Engineer: The target is a YopX protein domain-containing protein from Bacteroidota, and the sequence here may be one domain of it. The binder is a nanobody of 115 residues. Numbering is sequential along each chain, not an antibody scheme.

Target sequence: MKYFKRHWDENRGDQYEIWGKSVWFFETGNNGEVLRQIEVYENGKILKYDNQNLEDEFGGLSDQNLDLSEFENYSIDKDEFENKWK

Starting nanobody: QVQLVESGGALVQPGGSLRLSCAASGFTSRNSIRRWYRQAPGKEREWVAGMNMRTGSTSYEDSVKGRFTISRDDARNTVYLQMNSLKPEDTAVYYCNVVFFSQYWGQGTQVTVSS

Predicted complex (target, then binder):
């Protein structure tokens, strides 16, 4: 398992624009398949997705592998991810 | 590696229509934003249309509203720009753009509207 934390430096671009920018957390397999996903917005909203909660009216679990070469500098440990997931 | 390939640019008469395509490879996330930009000779690149792939929400620059429509085909990992009622001021190189944390750009396709 691999774990990442990365800022998304743009607003959503939809009707939830007022949520602001976000920080994203990922749990992936070794090939970049996204297993769990957390989105933390500036207004305090937190979205969480996994295999049992794939999508809602705000978005969903990434449906394609992350490009791990693009995320290599954003690695975090499992405990940081789990603290945010709970 | 993300790669974007635009196609569909052509020479058309005023009032004509074109459909541009942007095929993506190496990446396709439902969490991305897809955009079209254009750049006329001697001018800055300007935003034309966008789609938030998460919600399907679309937005358009004022001068193209009602004439241009952005759409998607997820099975082909492709986004389209349907351009109707074309005007000489629509003449430009059209670029597709993907935002997924970083921005990715295609090479562009030339649209020329001339009588």
């Amino acid at each position: 398992m691999k774990y990442f934390k990365r800022h998304w430096d743009e607003n959503r671009g939809d009707q939830y624009e007022i949520w602001g920018k976000s920080v994203w957390f990922f749990e992936t397999g070794n090939n970049g398949e996204v297993l769990r996903q957390i989105e933390v917005y500036e207004n305090g909203k937190i979205l969480k997705y996994d295999n049992q909660n794939l999508e809602d009216e705000f978005g969903g679990l990434s449906d394609q592998n992350l490009d791990l070469s693009e995320f290599e500098n954003y690695s975090i440990d499992k405990d940081e991810f789990e603290n945010k997931w709970k | 590696q993300v790669q974007l390939v635009e196609s569909g640019g052509a020479l058309v008469q005023p009032g004509g229509s074109l459909r541009l395509s942007c095929a993506a490879s190496g990446f396709t996330s439902r969490n991305s934003i897809r955009r079209w930009y254009r750049q006329a000779p001697g001018k800055e690149r300007e935003w034309v249309a966008g789609m938030n792939m998460r919600t399907g929400s679309t937005s358009y620059e004022d001068s193209v509203k009602g004439r241009f429509t952005i759409s998607r085909d997820d099975a082909r990992n492709t986004v389209y720009l349907q351009m109707n009622s074309l005007k000489p001021e629509d003449t430009a190189v059209y670029y597709c753009n993907v935002v997924f944390f970083s921005q990715y750009w295609g090479q562009g396709t030339q649209v020329t509207v001339s009588s």

Which part of the target does the nanobody face?

Analyst: It faces a patch with an aromatic floor and polar edges. Target strands supply Trp8, Trp24 and Phe26, with Arg6, His7, Gln37 and Glu39 nearby, and a helix adds Glu70 and Phe71. One loop, Glu10 to Gln15, carries acids and Arg12. Another, Leu54 to Gln64, mixes acids, glycines and Phe58.

Engineer: How does the starting design sit there, and how far can we trust the picture?

Analyst: In CDR3, Phe100 and Phe101 cover the aromatic floor. Arg30, Arg35 and Arg54 pair with target Glu55, Glu10 and Glu39, while Asn31 and Asn52 hydrogen-bond to the loops. Structures and outcomes alike are computed, not measured, so every binding effect here is a prediction.

Engineer: Trial 1 makes one mutation in CDR3, Phe101Ile. What happens?

Analyst: The predicted effect is strongly negative, so the starting design stays the current lead. Phe101 packs against target Arg6, His7, Trp8, Trp24, Phe26 and Phe71. With Ile101, the model gives no placement reliable enough to read contacts from. A likely reason is that isoleucine lacks the flat aromatic ring that suits this pocket.

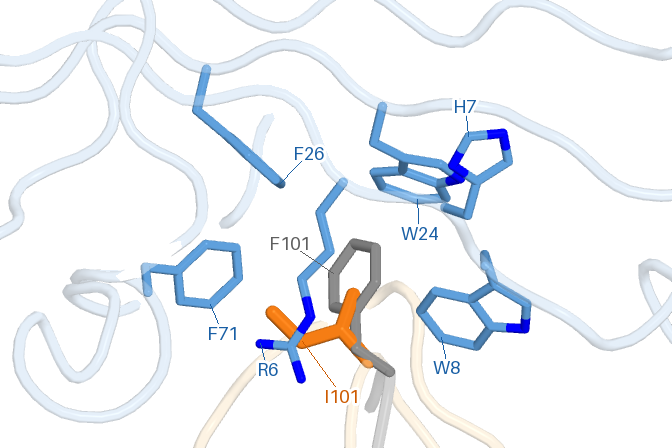
Phe101Ile laid onto the earlier design's pose, with the old side chain gray, the new one orange, and target residues including Trp8, Trp24, Phe26 and Phe71 blue. Throughout, dashed lines are the polar contacts of just the one model drawn; only those that persist from model to model count as bonds in the text.

Engineer: Trial 2 changes the neighbouring CDR3 residue, Phe100Trp. How does it fare?

Analyst: It is expected to be a stronger binder, and Trp100 joins the current lead. Phe100 packs on target Trp8, Leu66 and Phe71; Trp100 keeps the first two and loses Phe71. Elsewhere, Ser102 gains a hydrogen bond with target Asp9, and Ile33 reaches Arg12. Tryptophan's larger aromatic surface probably helps, though the contacts at position 100 itself don't show a clear gain.

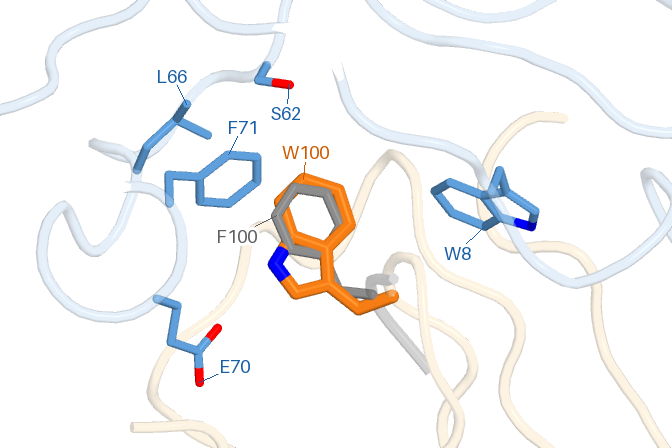
Phe100Trp in close-up, with target Trp8, Ser62, Leu66, Glu70 and Phe71.

Engineer: Trial 3 combines Phe27Gln and Ser32Lys in CDR1 with Thr55Ile in CDR2. What is the verdict?

Analyst: This triple is predicted to be deleterious, and the current lead is unchanged. Thr55 hydrogen-bonds with target Asp14 and packs on Phe58; Ile55 only packs on Asp14. Isoleucine cannot replace that hydrogen bond, which may contribute to the loss. Phe27 and Gln27 both make only slight contact, and Lys32 settles on nothing. The three effects can't be separated.

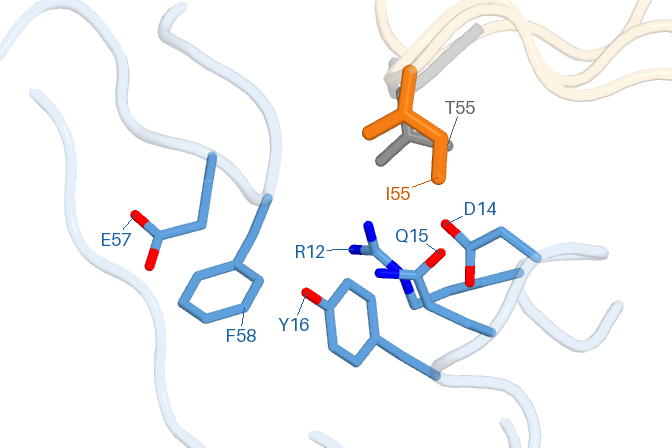
Thr55Ile in close-up, with target Arg12, Asp14, Gln15, Tyr16, Glu57 and Phe58.

Engineer: Trial 4 brings Asn31Glu in CDR1 together with Val99Gly and Trp100Ile in CDR3. Does the lead change?

Analyst: No; the combination is expected to be a weaker binder. Asn31 packs on target Trp24 and hydrogen-bonds to Ser62 and the backbone of Gly60, whereas Glu31 holds no steady contact. Gly99 gives up most of Val99's packing on Trp8 and Glu10. Ile100 loses Leu66 but touches Trp24 and Phe26 as the pose shifts. Less side-chain surface in CDR3 is a plausible factor, but no single mutation can be blamed.

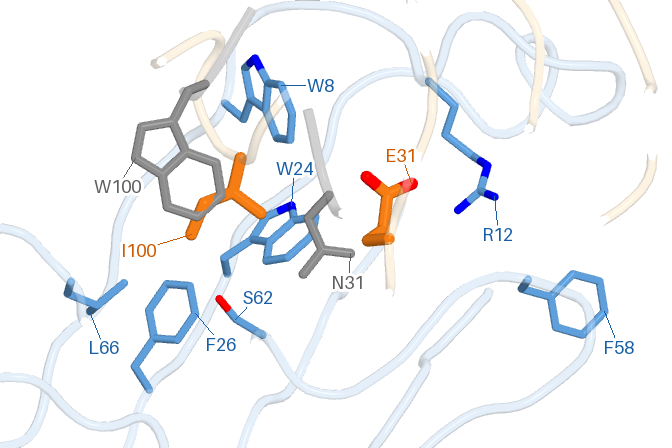
Asn31Glu and Trp100Ile in close-up, with target residues including Trp8, Trp24, Phe26, Gly-loop neighbour Ser62 and Leu66.

Engineer: Trial 5 is Gln103Asp, near the end of CDR3. What does the prediction say?

Analyst: It is predicted to be neutral, so Gln103 stays in the current lead. Gln103 hydrogen-bonds with target Glu10, and Asp103 loses that contact, presumably because two negative charges repel. Trp100 meanwhile picks up Trp24 and Phe26 but drops Leu66. The contacts don't settle why the overall effect is so small.

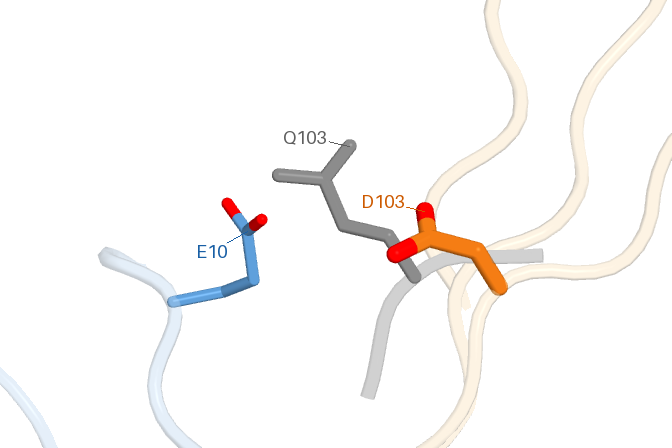
Gln103Asp in close-up, with target Glu10.

Engineer: Trial 6 pairs Thr58Ala in CDR2 with Val99Ser in CDR3. Where does that leave us?

Analyst: The predicted effect is positive, and both mutations enter the current lead. Position 58 has no steady target contact before or after. At position 99, packing on target Trp8 and Glu10 gives way to hydrogen bonds with the same two residues. A small polar side chain plausibly suits a spot beside an acid, though this pair doesn't isolate serine's share. Trp100 now also packs on Trp24 and Phe26.

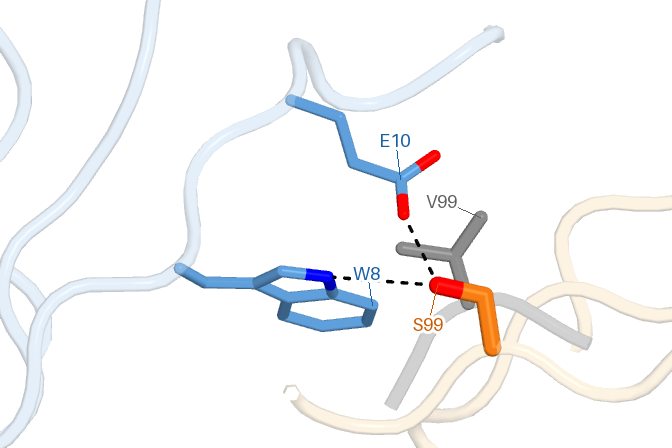
Val99Ser in close-up, with target Trp8 and Glu10.

Engineer: Trial 7 takes Asn31Phe in CDR1, Arg54Ser in CDR2 and Ser102Thr in CDR3. What is the result?

Analyst: A far weaker binder is expected, and the current lead holds. Phe31 packs along target Gly59 to Ser62 but gives up Trp24 and the hydrogen bonds Asn31 makes. Ser54 loses Arg54's salt bridge with Glu39 and hydrogen bond with Tyr41. Thr102 no longer hydrogen-bonds with Arg6. Swapping a charged arginine for a short neutral serine probably costs something, but the blame can't be divided.

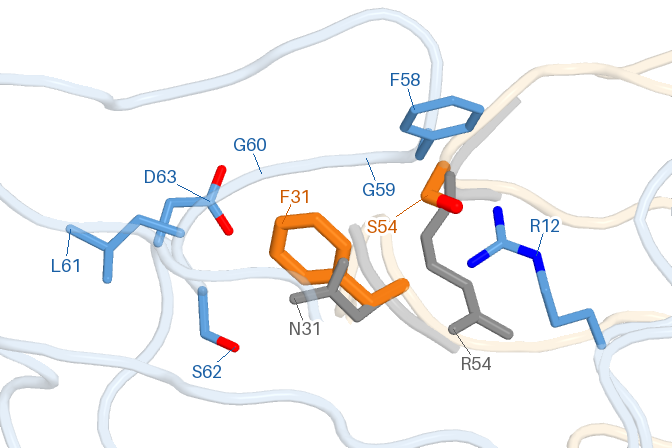
Asn31Phe and Arg54Ser in close-up, with target residues including Arg12, Phe58, Gly59, Gly60 and Ser62.

Engineer: Trial 8 joins Thr28Ile in CDR1 to Asn52Tyr in CDR2. How does the pair do?

Analyst: The pair is predicted to be strongly deleterious and isn't kept. Thr28 hydrogen-bonds with target Gln64, while Ile28, having no polar group to offer, merely grazes it. Tyr52 packs on Arg12 and Asp14 but lacks Asn52's hydrogen bonds to Asp14 and the Arg12 backbone. Arg30 also loses its salt bridge with Glu55. Which mutation does the damage remains open.

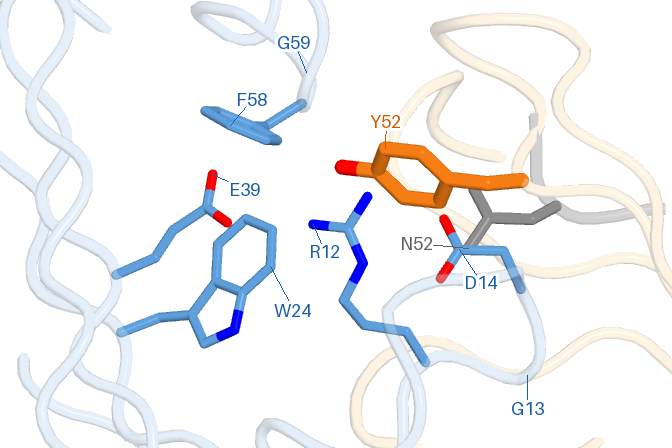
Asn52Tyr in close-up, with target residues including Arg12, Gly13, Asp14 and Trp24.

Engineer: Trial 9 puts tyrosine at two places, Thr28Tyr in CDR1 and Phe101Tyr in CDR3. What follows?

Analyst: The predicted effect is strongly negative, and the current lead stays put. The model can't place this variant reliably, so there are no new contacts to interpret. At risk are Thr28's hydrogen bond with target Gln64 and Phe101's packing across the aromatic floor. Tyrosine keeps the ring at 101 but adds a polar hydroxyl, possibly a poor match for a mostly nonpolar pocket. Tyr28 may share the blame.

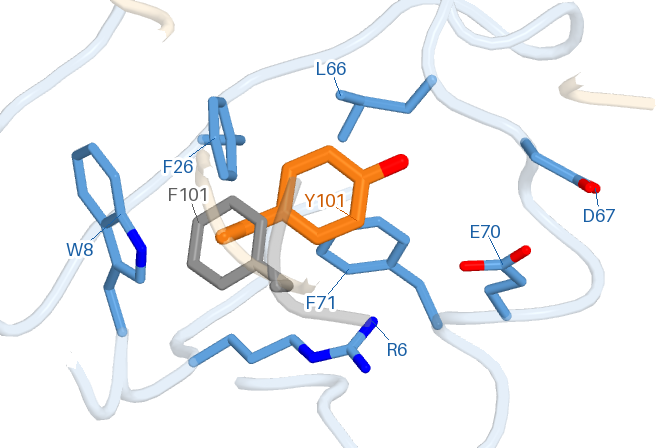
Phe101Tyr in close-up, with target residues including Arg6, Trp8, Phe26, Leu66 and Phe71.

Engineer: Trial 10 changes two CDR3 residues, Ser99Arg and Gln103Leu. Is the lead affected?

Analyst: It isn't; this variant is expected to be a much weaker binder. Ser99 hydrogen-bonds with target Trp8 and Glu10, and Gln103 with Glu10. Again no dependable placement emerges for the new side chains. Arginine is far bulkier than serine and may not fit, but the pair alone can't show whether position 99 or 103 matters more.

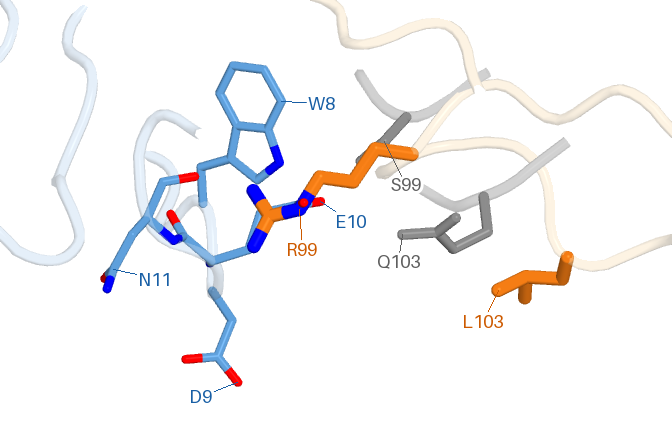
Ser99Arg and Gln103Leu laid onto the earlier design's pose, with target Trp8, Asp9, Glu10 and Asn11.

Engineer: Trial 11 combines Ile33Ser in CDR1, Asn52Tyr in CDR2 and Ser102Asn in CDR3. What does this triple do?

Analyst: It is predicted to be beneficial, and all three mutations join the current lead. Ser33 still packs on target Trp8 and adds a hydrogen bond to the Arg12 backbone. Tyr52 packs on Trp8, Arg12 and Asp14, and Asn102 hydrogen-bonds with Glu70 where Ser102 uses Arg6. The pose shifts, and Arg54 now forms a salt bridge with Glu55 as Arg30 loses its own. Tyrosine's broad ring may help by spanning Trp8 and the loop, but the trial doesn't apportion the gain. Tyr52 also appears in trial 8, so its value seems to depend on its companions.

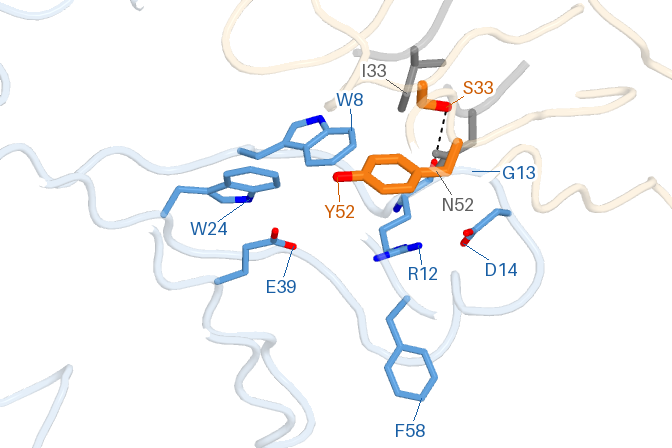
Asn52Tyr and Ile33Ser in close-up, with target residues including Trp8, Arg12, Gly13 and Asp14.

Engineer: Trial 12 is Arg34Met, in CDR1. Any effect?

Analyst: Essentially none: it is predicted to be neutral, and Arg34 remains. Neither side chain has a steady target contact, which probably explains why so little changes, even though a positive charge disappears.

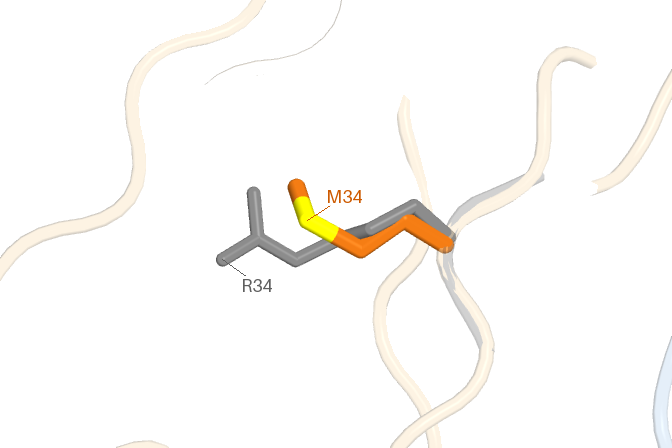
Arg34Met in close-up, with no target residue close enough to be drawn.

Engineer: Trial 13 revisits CDR1 position 33 with Ser33His. What is expected?

Analyst: A weaker binder, so Ser33 stays. His33 still packs on target Trp8, but its hydrogen bond moves from the Arg12 backbone to that of Asn11. The pose shifts too: Arg54 loses its salt bridge with Glu55 and lies near the like-charged Arg12. Histidine's extra bulk is a likely cause, and here the mutation stands alone.

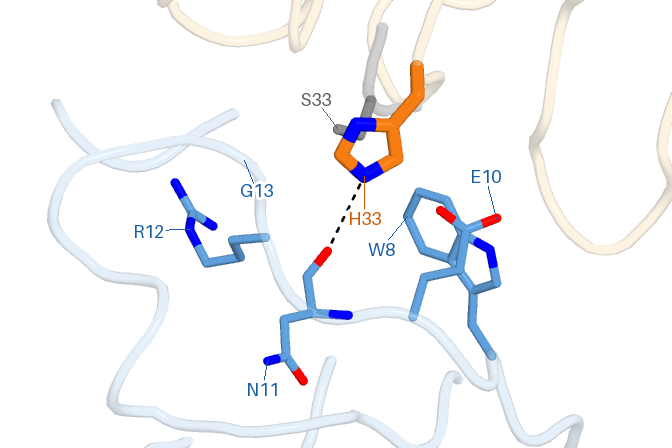
Ser33His in close-up, with target Trp8, Glu10, Asn11, Arg12 and Gly13.

Engineer: Trial 14 tests Ser99Arg in CDR3 by itself. How does it come out?

Analyst: The predicted effect is strongly negative, and the current lead keeps Ser99. On paper Arg99 looks well placed, packing on target Trp8 and Glu10 with a salt bridge to Glu10. Yet Ser33 loses its packing on Trp8, and Arg54 loses its salt bridge with Glu55. The larger side chain may disturb its surroundings, though the contacts don't fully account for so large a drop.

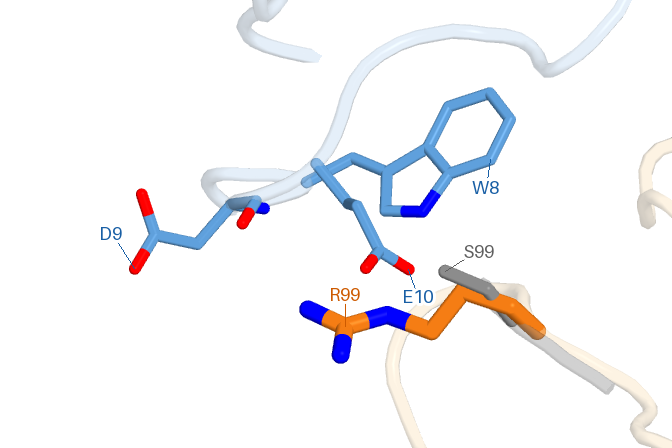
Ser99Arg in close-up, with target Trp8, Asp9 and Glu10.

Engineer: Trial 15 sets Tyr52Leu in CDR2 beside Ser99Val in CDR3. What does the model favour?

Analyst: It favours the current lead by a wide margin; the double mutant is expected to be a far weaker binder. Tyr52 packs on target Trp8, Arg12 and Asp14, but Leu52 reaches only Asp14. Val99 packs on Trp8 without serine's hydrogen bonds, as a nonpolar side chain must. The pose shifts, costing Ser33 both of its contacts. The two contributions stay entangled.

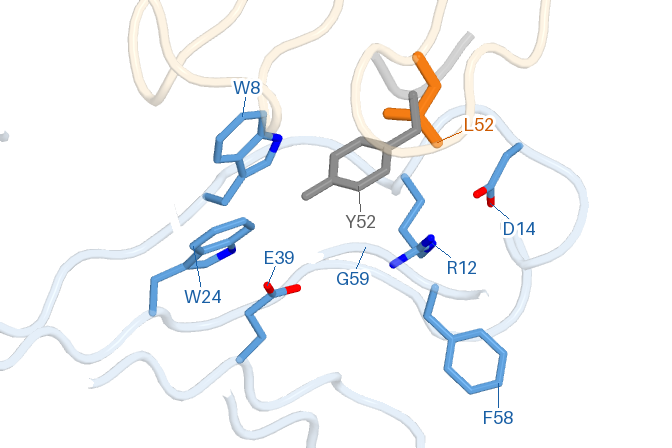
Tyr52Leu in close-up, with target residues including Trp8, Arg12, Asp14 and Trp24.

Engineer: Trial 16 has Asn31Arg in CDR1 and Ser57Asp in CDR2. Does it help or hurt?

Analyst: It is predicted to be highly deleterious, and neither mutation is kept. Arg31 gains a salt bridge with target Glu39 and a hydrogen bond with Tyr41, but sits near the like-charged Arg12. Ser57 packs on Asp14 and hydrogen-bonds with Asp14 and Gln15; Asp57 keeps none of this, plausibly because Asp14 repels it. Ser33 also loses its contacts as the pose shifts. The pairing leaves each mutation's share unknown.

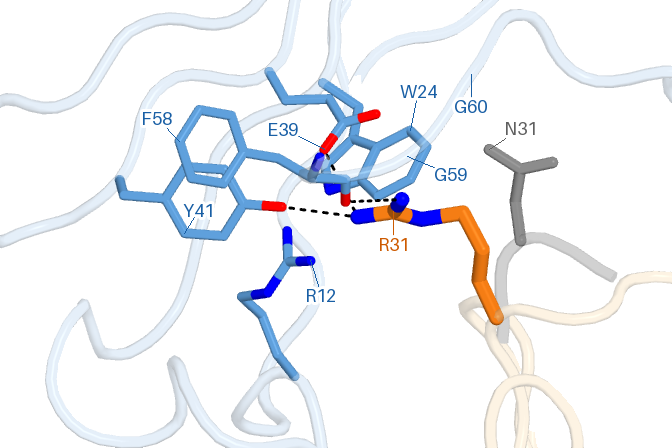
Asn31Arg in close-up, with target residues including Arg12, Trp24, Glu39 and Tyr41.

Engineer: Trial 17 makes two CDR2 mutations, Tyr52Ile and Thr55Ser. What is the outcome?

Analyst: A much weaker binder is expected, leaving the current lead in place. Ile52 packs on target Arg12 and Gly13 but no longer on Trp8 or Asp14. Ser55 gives up Thr55's packing on Phe58 and only brushes Asp14. Losing the aromatic ring at 52 probably matters, but Thr55Ser is not ruled out. The pose moves as well, and Ser33 loses Trp8 and the Arg12 backbone.

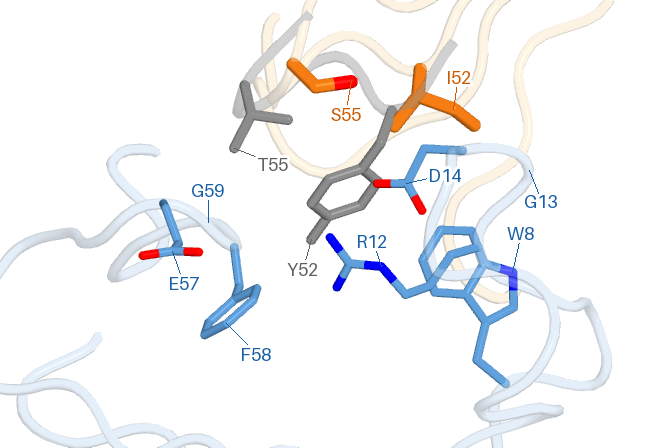
Tyr52Ile and Thr55Ser in close-up, with target residues including Trp8, Arg12, Gly13, Asp14 and Phe58.

Engineer: Trial 18 swaps Arg35Ser in CDR1, plus Arg54Ile and Ser57Gln in CDR2. How does it compare?

Analyst: The predicted effect is negative, so the current lead is retained. Arg35 pairs with target Glu10 and hydrogen-bonds to the Asn11 backbone; Ser35 reaches nothing steadily. Ile54 still packs on Gly59 and Gly60 but loses the salt bridge with Glu55. Gln57 contacts Gln15, no longer Asp14. Removing two positive charges that face acids is a reasonable explanation, though the triple can't prove it.

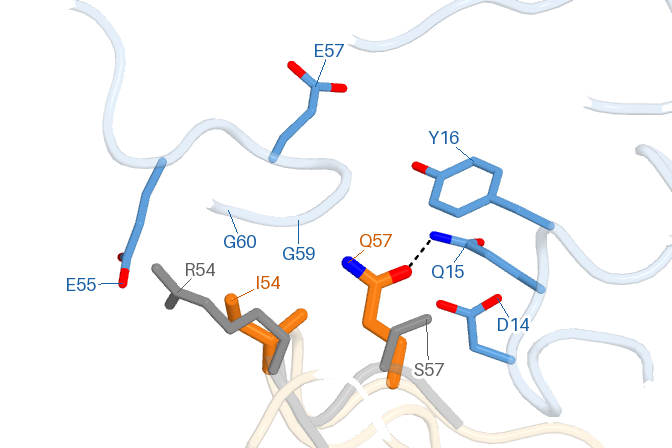
Arg54Ile and Ser57Gln in close-up, with target residues including Asp14, Gln15, Glu55, Gly59 and Gly60.

Engineer: Trial 19 includes Thr28Glu and Asn31Tyr in CDR1 and Trp100Ile in CDR3. What is predicted?

Analyst: A far weaker binder, so nothing is carried forward. In the current lead, Thr28's backbone hydrogen-bonds to target Gln64, Asn31 packs on Trp24 and hydrogen-bonds to the Gly60 backbone, and Trp100 covers Trp8, Trp24, Phe26 and Leu66. The variant has no trustworthy placement, so its contacts are unknown. Isoleucine offers less surface than tryptophan, a possible factor, but the three mutations can't be told apart.

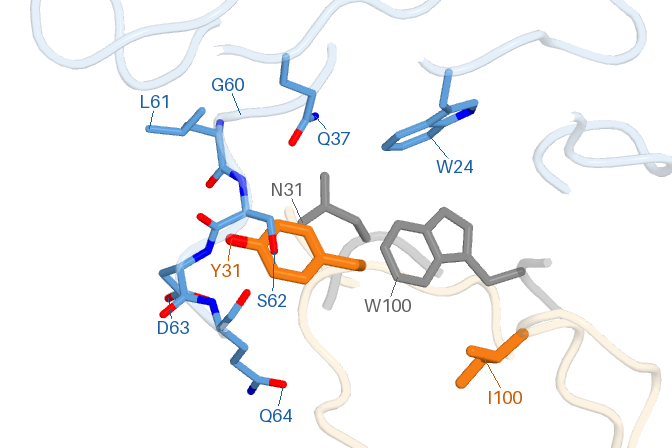
Asn31Tyr and Trp100Ile laid onto the earlier design's pose, with target residues including Trp24, Gln37, Gly60 and Ser62.

Engineer: Which design finishes as the overall best?

Analyst: The one from trial 11. It differs from the start by Ile33Ser, Asn52Tyr, Thr58Ala, Val99Ser, Phe100Trp and Ser102Asn, and is predicted to be a far stronger binder than the start. Whether it really binds is unknown.

Final nanobody: QVQLVESGGALVQPGGSLRLSCAASGFTSRNSSRRWYRQAPGKEREWVAGMYMRTGSASYEDSVKGRFTISRDDARNTVYLQMNSLKPEDTAVYYCNVSWFNQYWGQGTQVTVSS

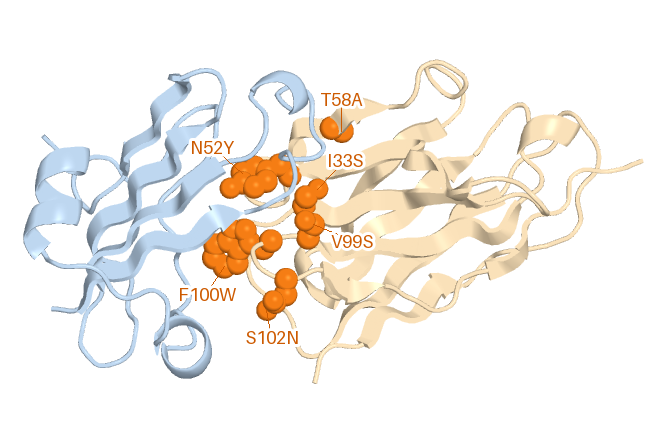
The whole final complex, with the target pale blue, the binder pale orange, and the side chains that differ from the start as orange spheres.

Engineer: What, then, does this target want from a binder?

Analyst: The predictions favor aromatic side chains over the floor formed by target Trp8, Trp24 and Phe26. Phe101 is the clearest case: isoleucine alone is strongly disfavored, and tyrosine fails in a pair. Tryptophan at 100 is favored over phenylalanine on its own evidence; isoleucine there appears only in losing combinations. Tyrosine at 52 belongs to the best design, while leucine and isoleucine fail alongside other mutations.

Engineer: And around that floor?

Analyst: Small polar side chains look best at 33 and 99. Histidine at 33 and arginine at 99 each do worse alone, so bulk is a poor bet at both, even when it brings a salt bridge. Asn31 is worth keeping, since glutamate, phenylalanine, arginine and tyrosine all appear in losing sets. Arg35 and Arg54 face target acids, and Ser57 meets Asp14 and Gln15; their replacements also lose, but always in company. Asn102, which contacts Glu70, comes with a winning triple, so its own value is unproven.

Engineer: Where is there freedom, and what should a designer avoid?

Analyst: Arg34Met and Gln103Asp are each predicted to be neutral, so those positions look tolerant of at least these changes. Position 58 makes no steady contact. The predictions advise against trimming the aromatic residues, crowding positions 33 and 99, placing an acid against Asp14, or giving up the arginines that face acids. They also caution against judging a mutation by its new contacts alone: Arg99 gains a salt bridge and is still expected to bind far more weakly.